The target, holo-[acyl-carrier-protein] synthase from Actinomycetota: MIRGIGVDAVDIERFRTSLGRTPSMRGRLFTEQELADVAEQVDQVRSLAARFAAREAVMKAMGLGLGAFGFHEVWVSRSTSGAPLLHVTGRAAELAVDRGITSWHLSLTHTDLVAIAYVVAE

The starting binder, a nanobody numbered sequentially along its chain: QVQLQESGGGLVQAGGSLRLSCTASGRTFDNFDMGWFRQAPGKEREFVATVSWDGDDTDYADSVKGRFTISRDNAKNTVYLQMNSLKPEDTAVYYCAAAVLPPEWEVSDVDYWGQGTQVTVSS

Backbone model:
């Protein structure tokens, strides 16, 4: 049973500008694992924008907004096939349990201009 | 979600001082850069000041530089605007603003607004 759906789009160049303002922002928004997963990419910002979009998509799937949970409580890893996997922990997990959510599905894509995350909560 | 509540507005004579406070609900105050905007009658809402999530970086509109100081206390979920050397031109409703990753602090970059507090500076 679908409990929620969330989609979010992040403008990549505006996101780049925001990250460039404060060098410590990468560590504030993203887990060490997420940063490691993108470390060898020529342009990491596309991949990070998609991961930020995933956090916002999770919020929308639960009918919530920014500030509902901490940035490190929702994060994205890669499976052995390279597919993105969503992790929901801490306060975000408590909010999910309260909503009857038992599983999460994630898809990410981007163009040169925008990164998109699509989330289904069951 | 975050709710923002301003306080400390009022009537003050030119040359005087006021300190505005804004308290945020919730446990994620330090996720947000915080800022102050103001809106005078008949004018657009305009940027006044911002402070980064950790308190280390601040910026000000040119019209208030040297007179206003923004600060935050993350333990109290509170941001402050100390307003000194007030001028009649500072008369406005002052709004607390919270945003994640605001590129340029445009009105459209703000994620949450307070309800506003009136500051009136008399001659």
């Amino acid at each position: 049973m679908i409990r929620g759906i969330g989609v979010d789009a992040v403008d990549i160049e505006r996101f780049r500008t925001s990250l460039g303002r404060t060098p410590s922002m990468r560590g504030r928004l993203f887990t060490e694992q997420e940063l490691a997963d993108v470390a060898e990419q020529v342009d990491q910002v596309r991949s990070l924008a998609a991961r930020f979009a995933a956090r916002e998509a999770v919020m929308k799937a639960m009918g919530l907004g920014l500030g509902a949970f901490g940035f490190h409580e929702v994060w994205v890893s890669r499976s052995t096939s390279g597919a993105p996997l969503l992790h929901v922990t801490g306060r975000a997990a408590e909010l999910a349990v309260d909503r009857g959510i038992t599983s999460w599905h994630l898809s990410l894509t981007h163009t040169d201009l925008v990164a998109i995350a699509y989330v289904v909560a069951e | 979600q975050v709710q923002l509540q301003e306080s400390g507005g009022g009537l003050v004579q030119a040359g005087g001082s006021l300190r505005l406070s804004c308290t945020a609900s919730g446990r994620t105050f330090d996720n947000f850069d915080m800022g102050w905007f103001r809106q005078a009658p008949g004018k657009e809402r305009e940027f006044v000041a911002t402070v980064s999530w950790d308190g280390d970086d601040t910026d000000y509109a040119d019209s208030v530089k040297g007179r206003f100081t923004i600060s935050r206390d993350n333990a109290k979920n509170t941001v402050y605007l100390q307003m000194n050397s007030l001028k009649p031109e500072d008369t406005a409703v002052y709004y607390c603003a919270a945003a994640v990753l605001p590129p340029e602090w445009e009105v459209s970059d703000v994620d949450y607004w307070g309800q506003g507090t009136q500051v009136t500076v008399s001659s």

The site combined a helical surface of the target, running from Arg14 to Leu29 and including Phe52, with a loop from Gly65 to Gly70. The binder's CDR3 reached across both, while CDR1 lay along the loop and the neighbouring Phe71. Every structure and binding effect described here was predicted by computation, not measured. Each variant was made from the template, meaning the best design up to that point, and compared with it. Mutations are always in the binder.

The first variant combined T28F in CDR1 with L101K in CDR3. Thr28 had hydrogen-bonded to the backbone of the target's Gly67, and Leu101 had rested against its Phe15, Ser18, Met25, Leu29 and Phe52. Computed binding went up, and this became the template. The new Phe28 covered the target's loop from Gly67 to Gly70 and reached Arg91, while Lys101 kept the Phe15, Met25 and Phe52 contacts. A flat ring plausibly suited a glycine-rich surface, and lysine's long stem could stand in for leucine, though neither mutation was tested alone.

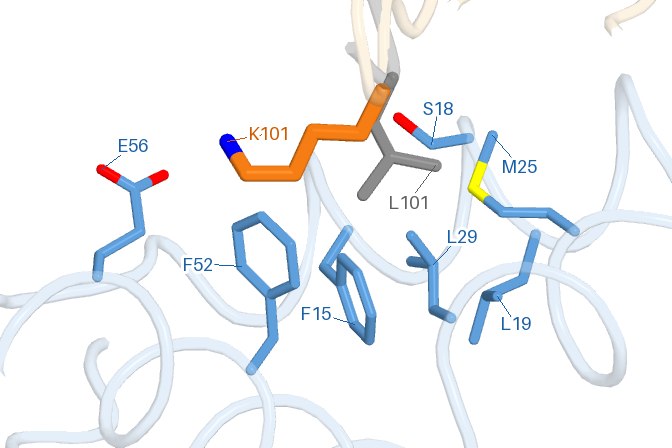
L101K beside the target's Phe15, Met25 and Phe52, with the old side chain gray, the new one orange and the target's residues blue. These views use one predicted model apiece and draw its polar contacts as dashes; the text counts only contacts that most of the models share.

R27L and S52A came next. Arg27 in CDR1 had lain against the target's like-charged Arg91, and Ser52 in CDR2 had grazed its Thr22. The predicted effect was strongly negative. Leu27 only brushed the target's Gly67, Ala52 scarcely met its Ser24, and the binder's Tyr112 stopped packing on the target's Leu66. Any relief of charge repulsion was apparently outweighed by lost packing.

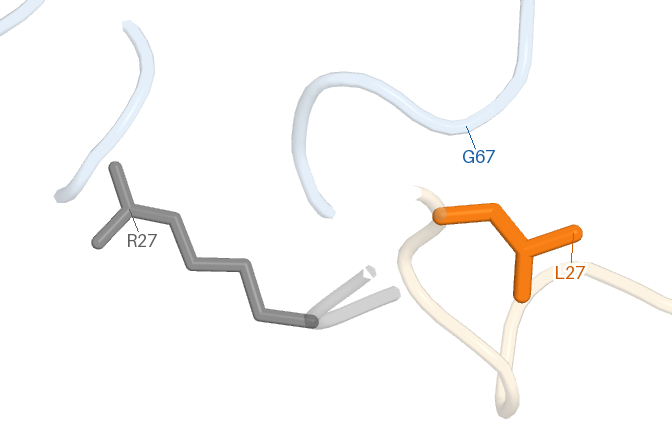
R27L near the target's Gly67, with the old binder superimposed on the new pose.

P102D and P103L replaced adjacent CDR3 prolines, the first lightly touching the target's Ser18 and Arg21, the second resting on its Arg14 and Thr17. Computed binding fell sharply. The variant could not be placed reliably on the target, perhaps because losing both rigid residues loosened CDR3.

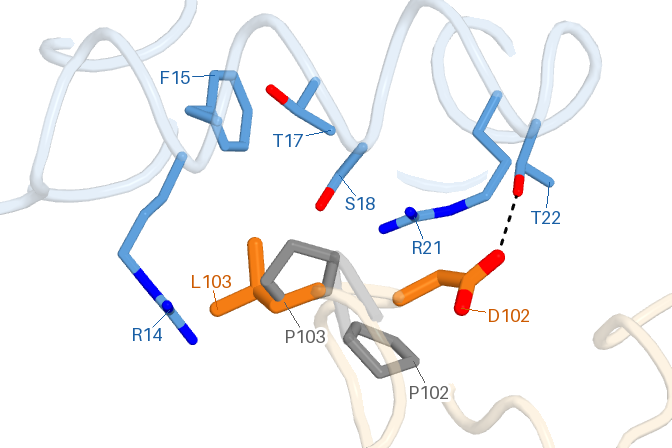
P102D and P103L with the target's Arg14, Thr17, Ser18 and Arg21.

Another variant paired D33M with P103S. Asp33 in CDR1 had formed a salt bridge with the target's Arg28, and Pro103 had lain on its Arg14 and Thr17. The predicted effect was positive, and both mutations were carried forward. Met33 settled on the target's Thr22, while the backbone of Ser103 hydrogen-bonded to its Ser18 and Arg21. The binder's Asp30 took over the salt bridge to Arg28, so the new contacts probably came without sacrificing charge pairing.

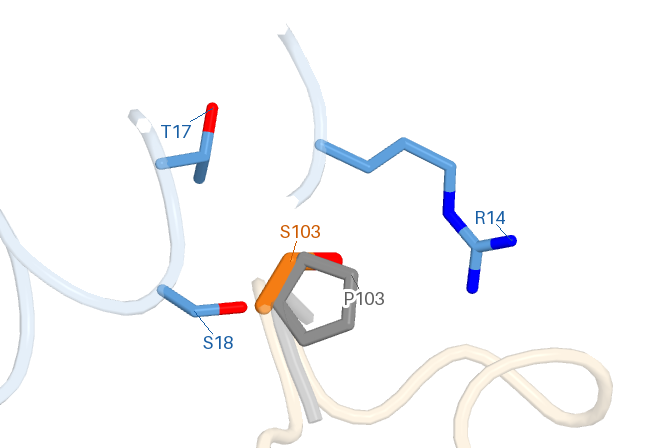
P103S beside the target's Arg14, Thr17 and Ser18.

W53Y and Y112W exchanged aromatic rings. Trp53 in CDR2 had covered the target's Thr22, Ser24, Met25 and Arg28, and Tyr112 in CDR3 had packed on its Leu66 and hydrogen-bonded to that residue's backbone. Computed binding was essentially unchanged, so the template stayed. Both replacements kept those contacts, which suggested that either ring could serve at each position.

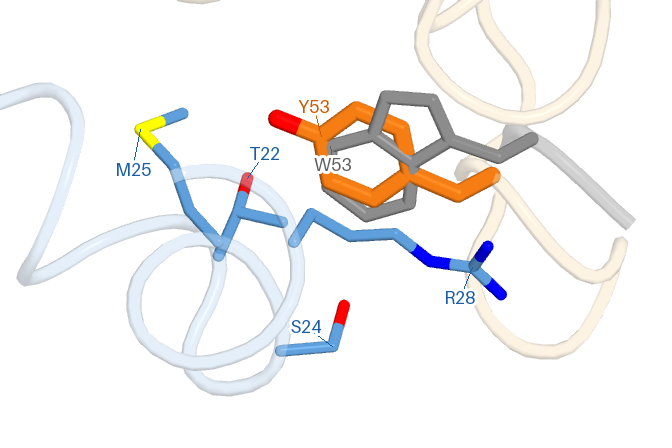
W53Y against the target's Thr22, Ser24, Met25 and Arg28.

W53Y was then combined with D109E. Trp53 had the same partners as before, and Asp109 in CDR3 had made a salt bridge with the target's Arg14. Computed binding rose, giving a new template. Tyr53 lay on the target's Ser24, Met25 and Arg28, Glu109 hardly reached Arg14, and the binder's Ser103 gained packing on the target's Ser18. With a salt bridge lost, the contacts did not readily explain the gain, and neither mutation could be credited alone.

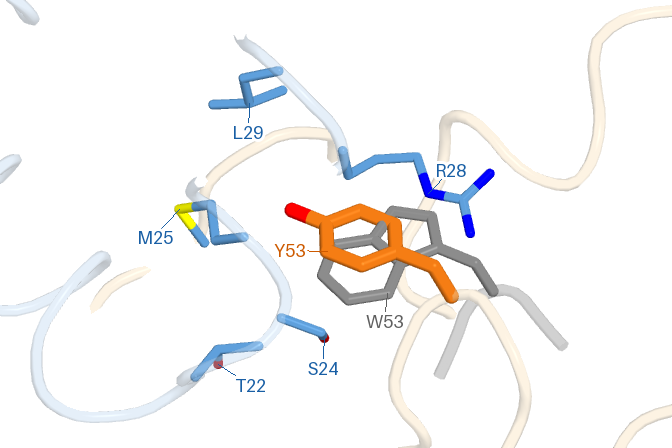
W53Y with the target's Ser24, Met25 and Arg28.

S52L and V100P altered a serine at the edge of the target's Thr22 and Ser24, and a CDR3 valine seated against its Phe52, Leu66 and Phe71. The predicted effect was negative and large. No trustworthy pose emerged. Proline may have distorted CDR3, or leucine may have crowded CDR2.

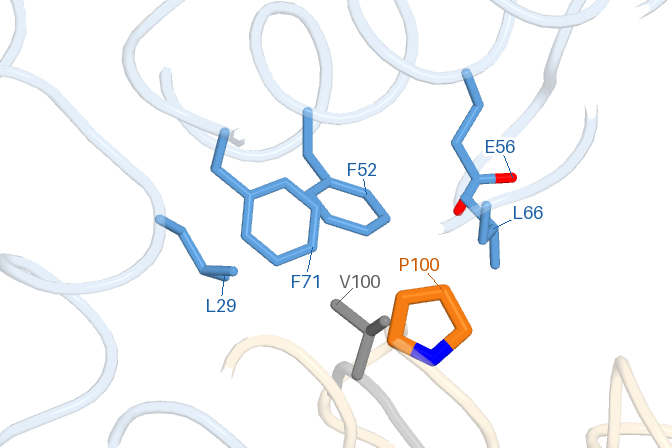
V100P among the target's Phe52, Leu66 and Phe71.

V100T was tried with P102Y. Val100 had occupied that same hydrophobic patch, and the backbone of Pro102 had hydrogen-bonded to the target's Ser18. Computed binding dropped steeply. Thr100 lost touch with the target's Phe52, while Tyr102 kept the hydrogen bond and leaned on its Arg21. A hydroxyl in greasy surroundings and the loss of proline's rigidity were both plausible costs.

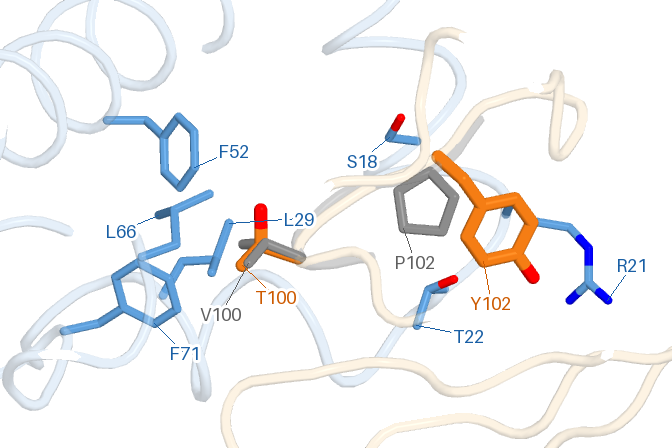
V100T and P102Y with the target's Ser18, Arg21, Phe52, Leu66 and Phe71.

The next mutations were Y53R and D111Y. Tyr53 had covered the target's Ser24, Met25 and Arg28, and Asp111 in CDR3 had touched its Leu66. The effect on predicted binding was heavily negative, and the binder's position became uncertain. An arginine facing the target's Arg28 could have been repelled, although the added bulk at position 111 might equally have been responsible.

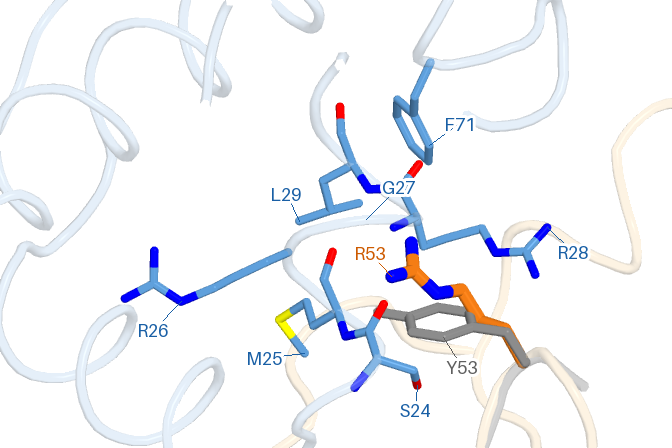
Y53R near the target's Ser24, Met25 and Arg28, with the variant superimposed on the earlier design's pose.

P102F and Y112F changed the proline bonded to the target's Ser18 and the tyrosine bonded to the backbone of its Leu66. Computed binding went far down. Phe102 kept its backbone hydrogen bond, but Phe112, lacking a hydroxyl, could only pack on Leu66. The binder's Lys101 also lost its hold on the target's Val10 and Ser18, hinting that CDR3 had shifted.

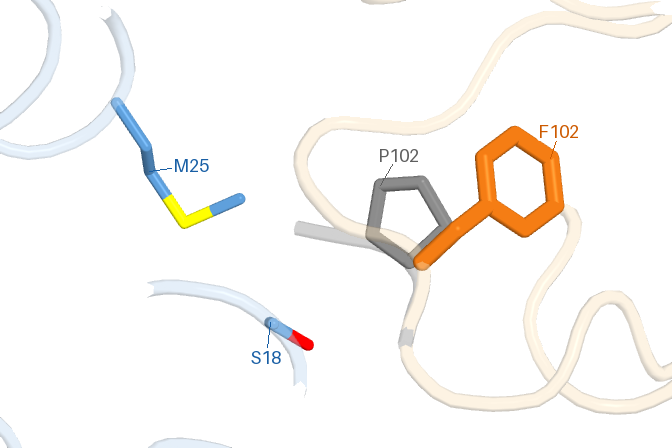
P102F beside the target's Ser18 and Met25.

N31R was paired with P102Y. Asn31 in CDR1 had hydrogen-bonded to the backbone of the target's Phe69 and touched its Phe71, while Pro102 had bonded to its Ser18. A large negative effect was predicted. Arg31 kept only the Phe71 contact, and Tyr102 now lay against the target's Val10, Asp11, Arg14 and Phe15. Those additions apparently did not repay losses elsewhere, including the salt bridge from the binder's Asp54 to the target's Arg28.

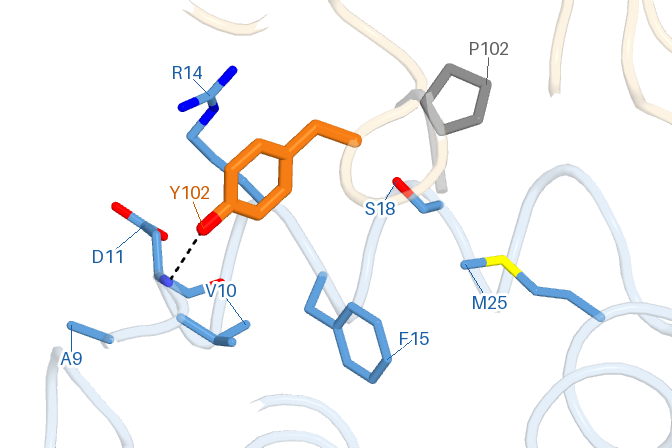
P102Y among the target's Val10, Asp11, Arg14 and Phe15.

F28E and D56G replaced the ring spanning the target's Gly67 to Gly70 and Arg91, and a CDR2 aspartate with no steady partner. The predicted effect was about neutral, and neither mutation was kept. Glu28 still lay along the target's Gly67, Phe69 and Gly70, despite approaching its like-charged Glu73, and Gly56 had no steady partner either. Position 28 therefore seemed not to require a ring.

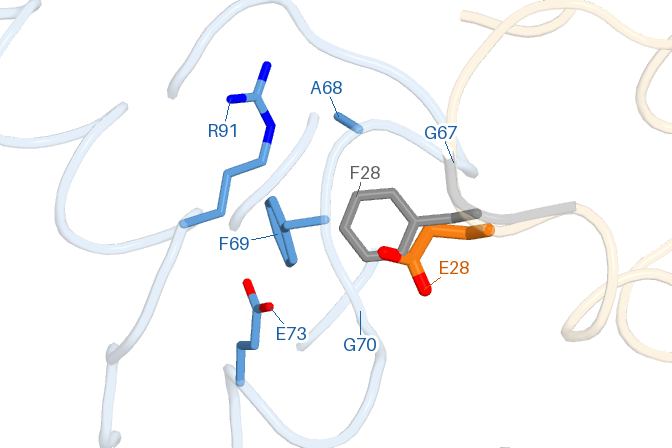
F28E along the target's Gly67 to Gly70, with Glu73 and Arg91.

R27Q and V100K changed the arginine near the target's Arg91 and the valine on its Phe52, Leu66 and Phe71. Computed binding declined severely. Gln27 merely skimmed the target's Gly67, while Lys100 kept the valine's contacts and added a salt bridge to its Glu56. Burying a charge may have cost more than the bridge returned, though this was also another loss involving Arg27.

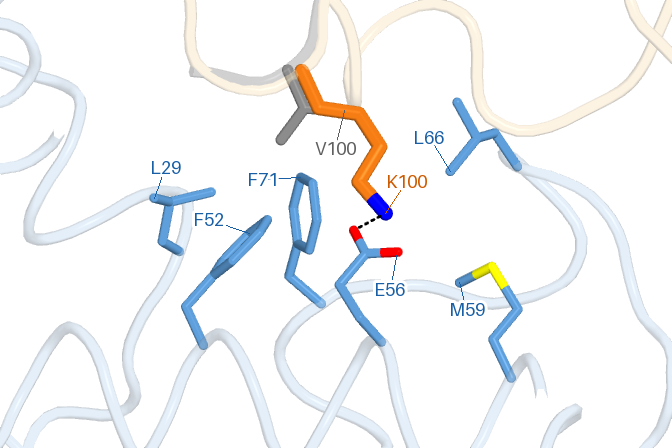
V100K with the target's Phe52, Glu56, Leu66 and Phe71.

F32G and S103G each removed a side chain. Phe32 in CDR1 had rested on the target's Leu66 and Gly67, and Ser103 had touched its Thr17, Ser18 and Arg21. The predicted effect was sharply negative, with no dependable placement of the binder. The glycines probably cost packing and made both loops more flexible.

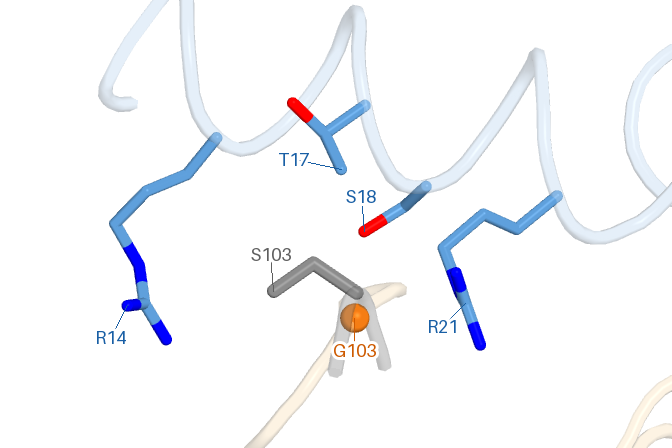
S103G beside the target's Thr17, Ser18 and Arg21.

D111F and Y112E altered neighbouring residues that both touched the target's Leu66. Computed binding fell a long way, and no clear pose was found. Replacing the tyrosine ring with a charge likely suited the leucine poorly, although Phe111 could have contributed.

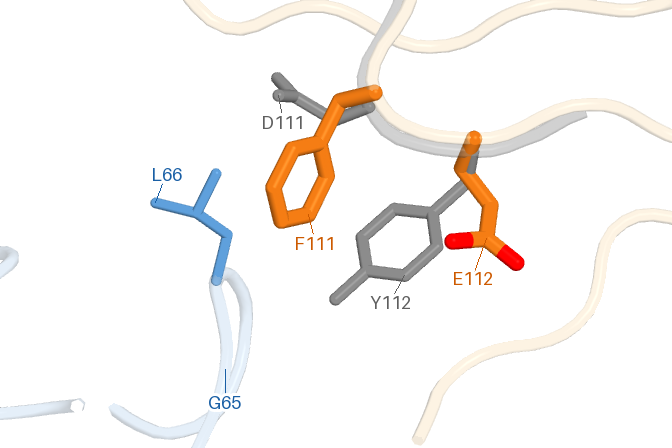
D111F and Y112E near the target's Gly65 and Leu66, with the variant superimposed on the earlier design's pose.

S52L was also combined with Y112E. Ser52 had skirted the target's Thr22 and Ser24, and Tyr112 had held its Leu66. Here too the predicted effect was strongly negative. Leu52 packed on Thr22, but Glu112 made no lasting contact. Losing the grip on Leu66 was a likely cause, though every variant that changed the binder's Ser52 had also fared badly.

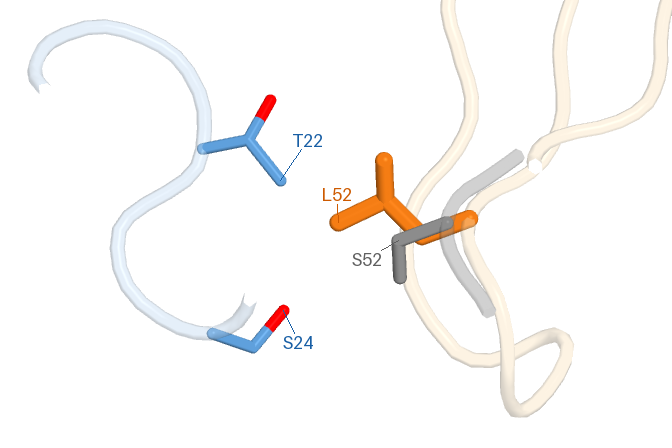
S52L beside the target's Thr22 and Ser24.

V100L and K101I changed the valine on the target's Phe52, Leu66 and Phe71, and the lysine on its Val10, Phe15, Met25 and Phe52. Computed binding went down. Leu100 kept the same partners, and Ile101 traded the target's Val10 for Leu29. Such similar contacts explained little, but shape may have mattered more than added hydrophobicity.

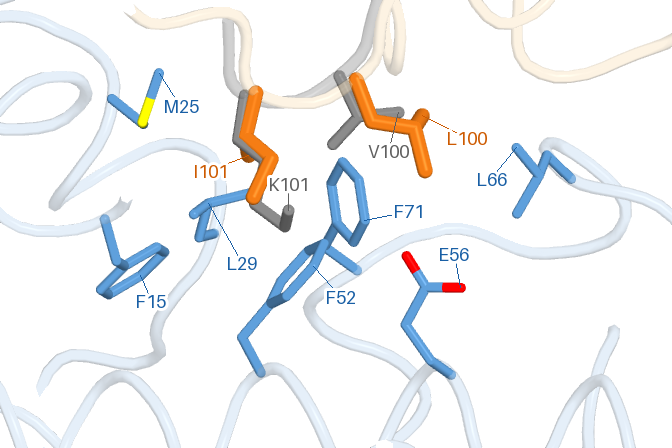
V100L and K101I among the target's Phe15, Met25, Leu29, Phe52, Leu66 and Phe71.

D30T and N31S replaced the CDR1 residues that formed a salt bridge with the target's Arg28 and a hydrogen bond to its Phe69 backbone. Computed binding held about level, and the template was retained. Thr30 bonded to Arg28 through its backbone, and Ser31 still touched the target's Phe71. The two lost interactions thus appeared dispensable.

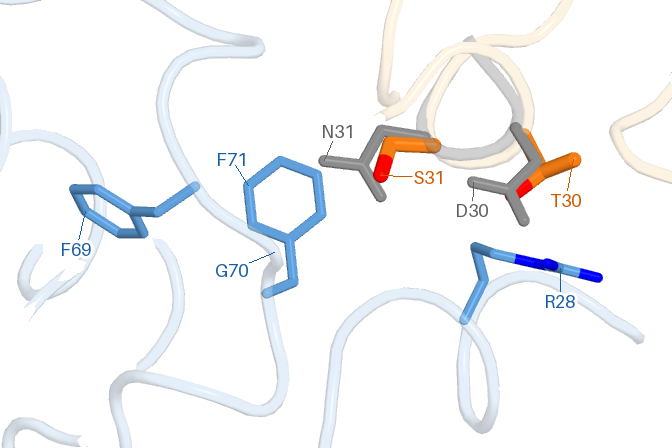
D30T and N31S with the target's Arg28, Phe69 and Phe71.

The best design carried T28F, D33M, W53Y, L101K, P103S and D109E, and its computed binding was far above that of the start, with a confidently modelled interface.

Its sequence: QVQLQESGGGLVQAGGSLRLSCTASGRFFDNFMMGWFRQAPGKEREFVATVSYDGDDTDYADSVKGRFTISRDNAKNTVYLQMNSLKPEDTAVYYCAAAVKPSEWEVSEVDYWGQGTQVTVSS

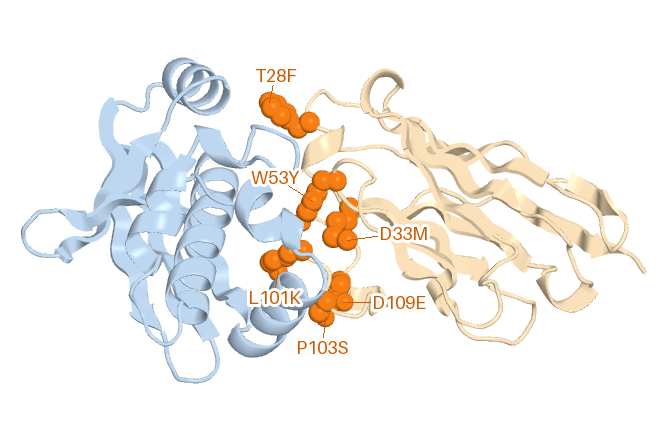
The final complex, with the target pale blue, the binder pale orange and the side chains that differ from the start shown as orange spheres.

Because mutations came in pairs, the preferences at single positions remained inferences. The predictions favored a CDR3 with compact, nonpolar Val100 on the target's Phe52, Leu66 and Phe71, and the long stem of Lys101 on its Phe15, Met25 and Phe52. They favored keeping Pro102, followed by a small serine at 103, against the helix bearing the target's Ser18. The target's Leu66 was best served by the binder's Phe32 and by a ring at 112 able to donate a hydrogen bond, either tyrosine or tryptophan. Around the target's Arg28, the preferred arrangement was an aromatic residue at binder position 53 with acidic residues nearby, and Met33 on the target's Thr22.

Binder positions 28, 30 and 56 appeared more forgiving, as did serine at 31. The predictions argued against replacing the binder's Arg27, Ser52, Val100 or Pro102, and against a positive charge at 53, a large ring at 111, an acid at 112, or glycines at both 32 and 103.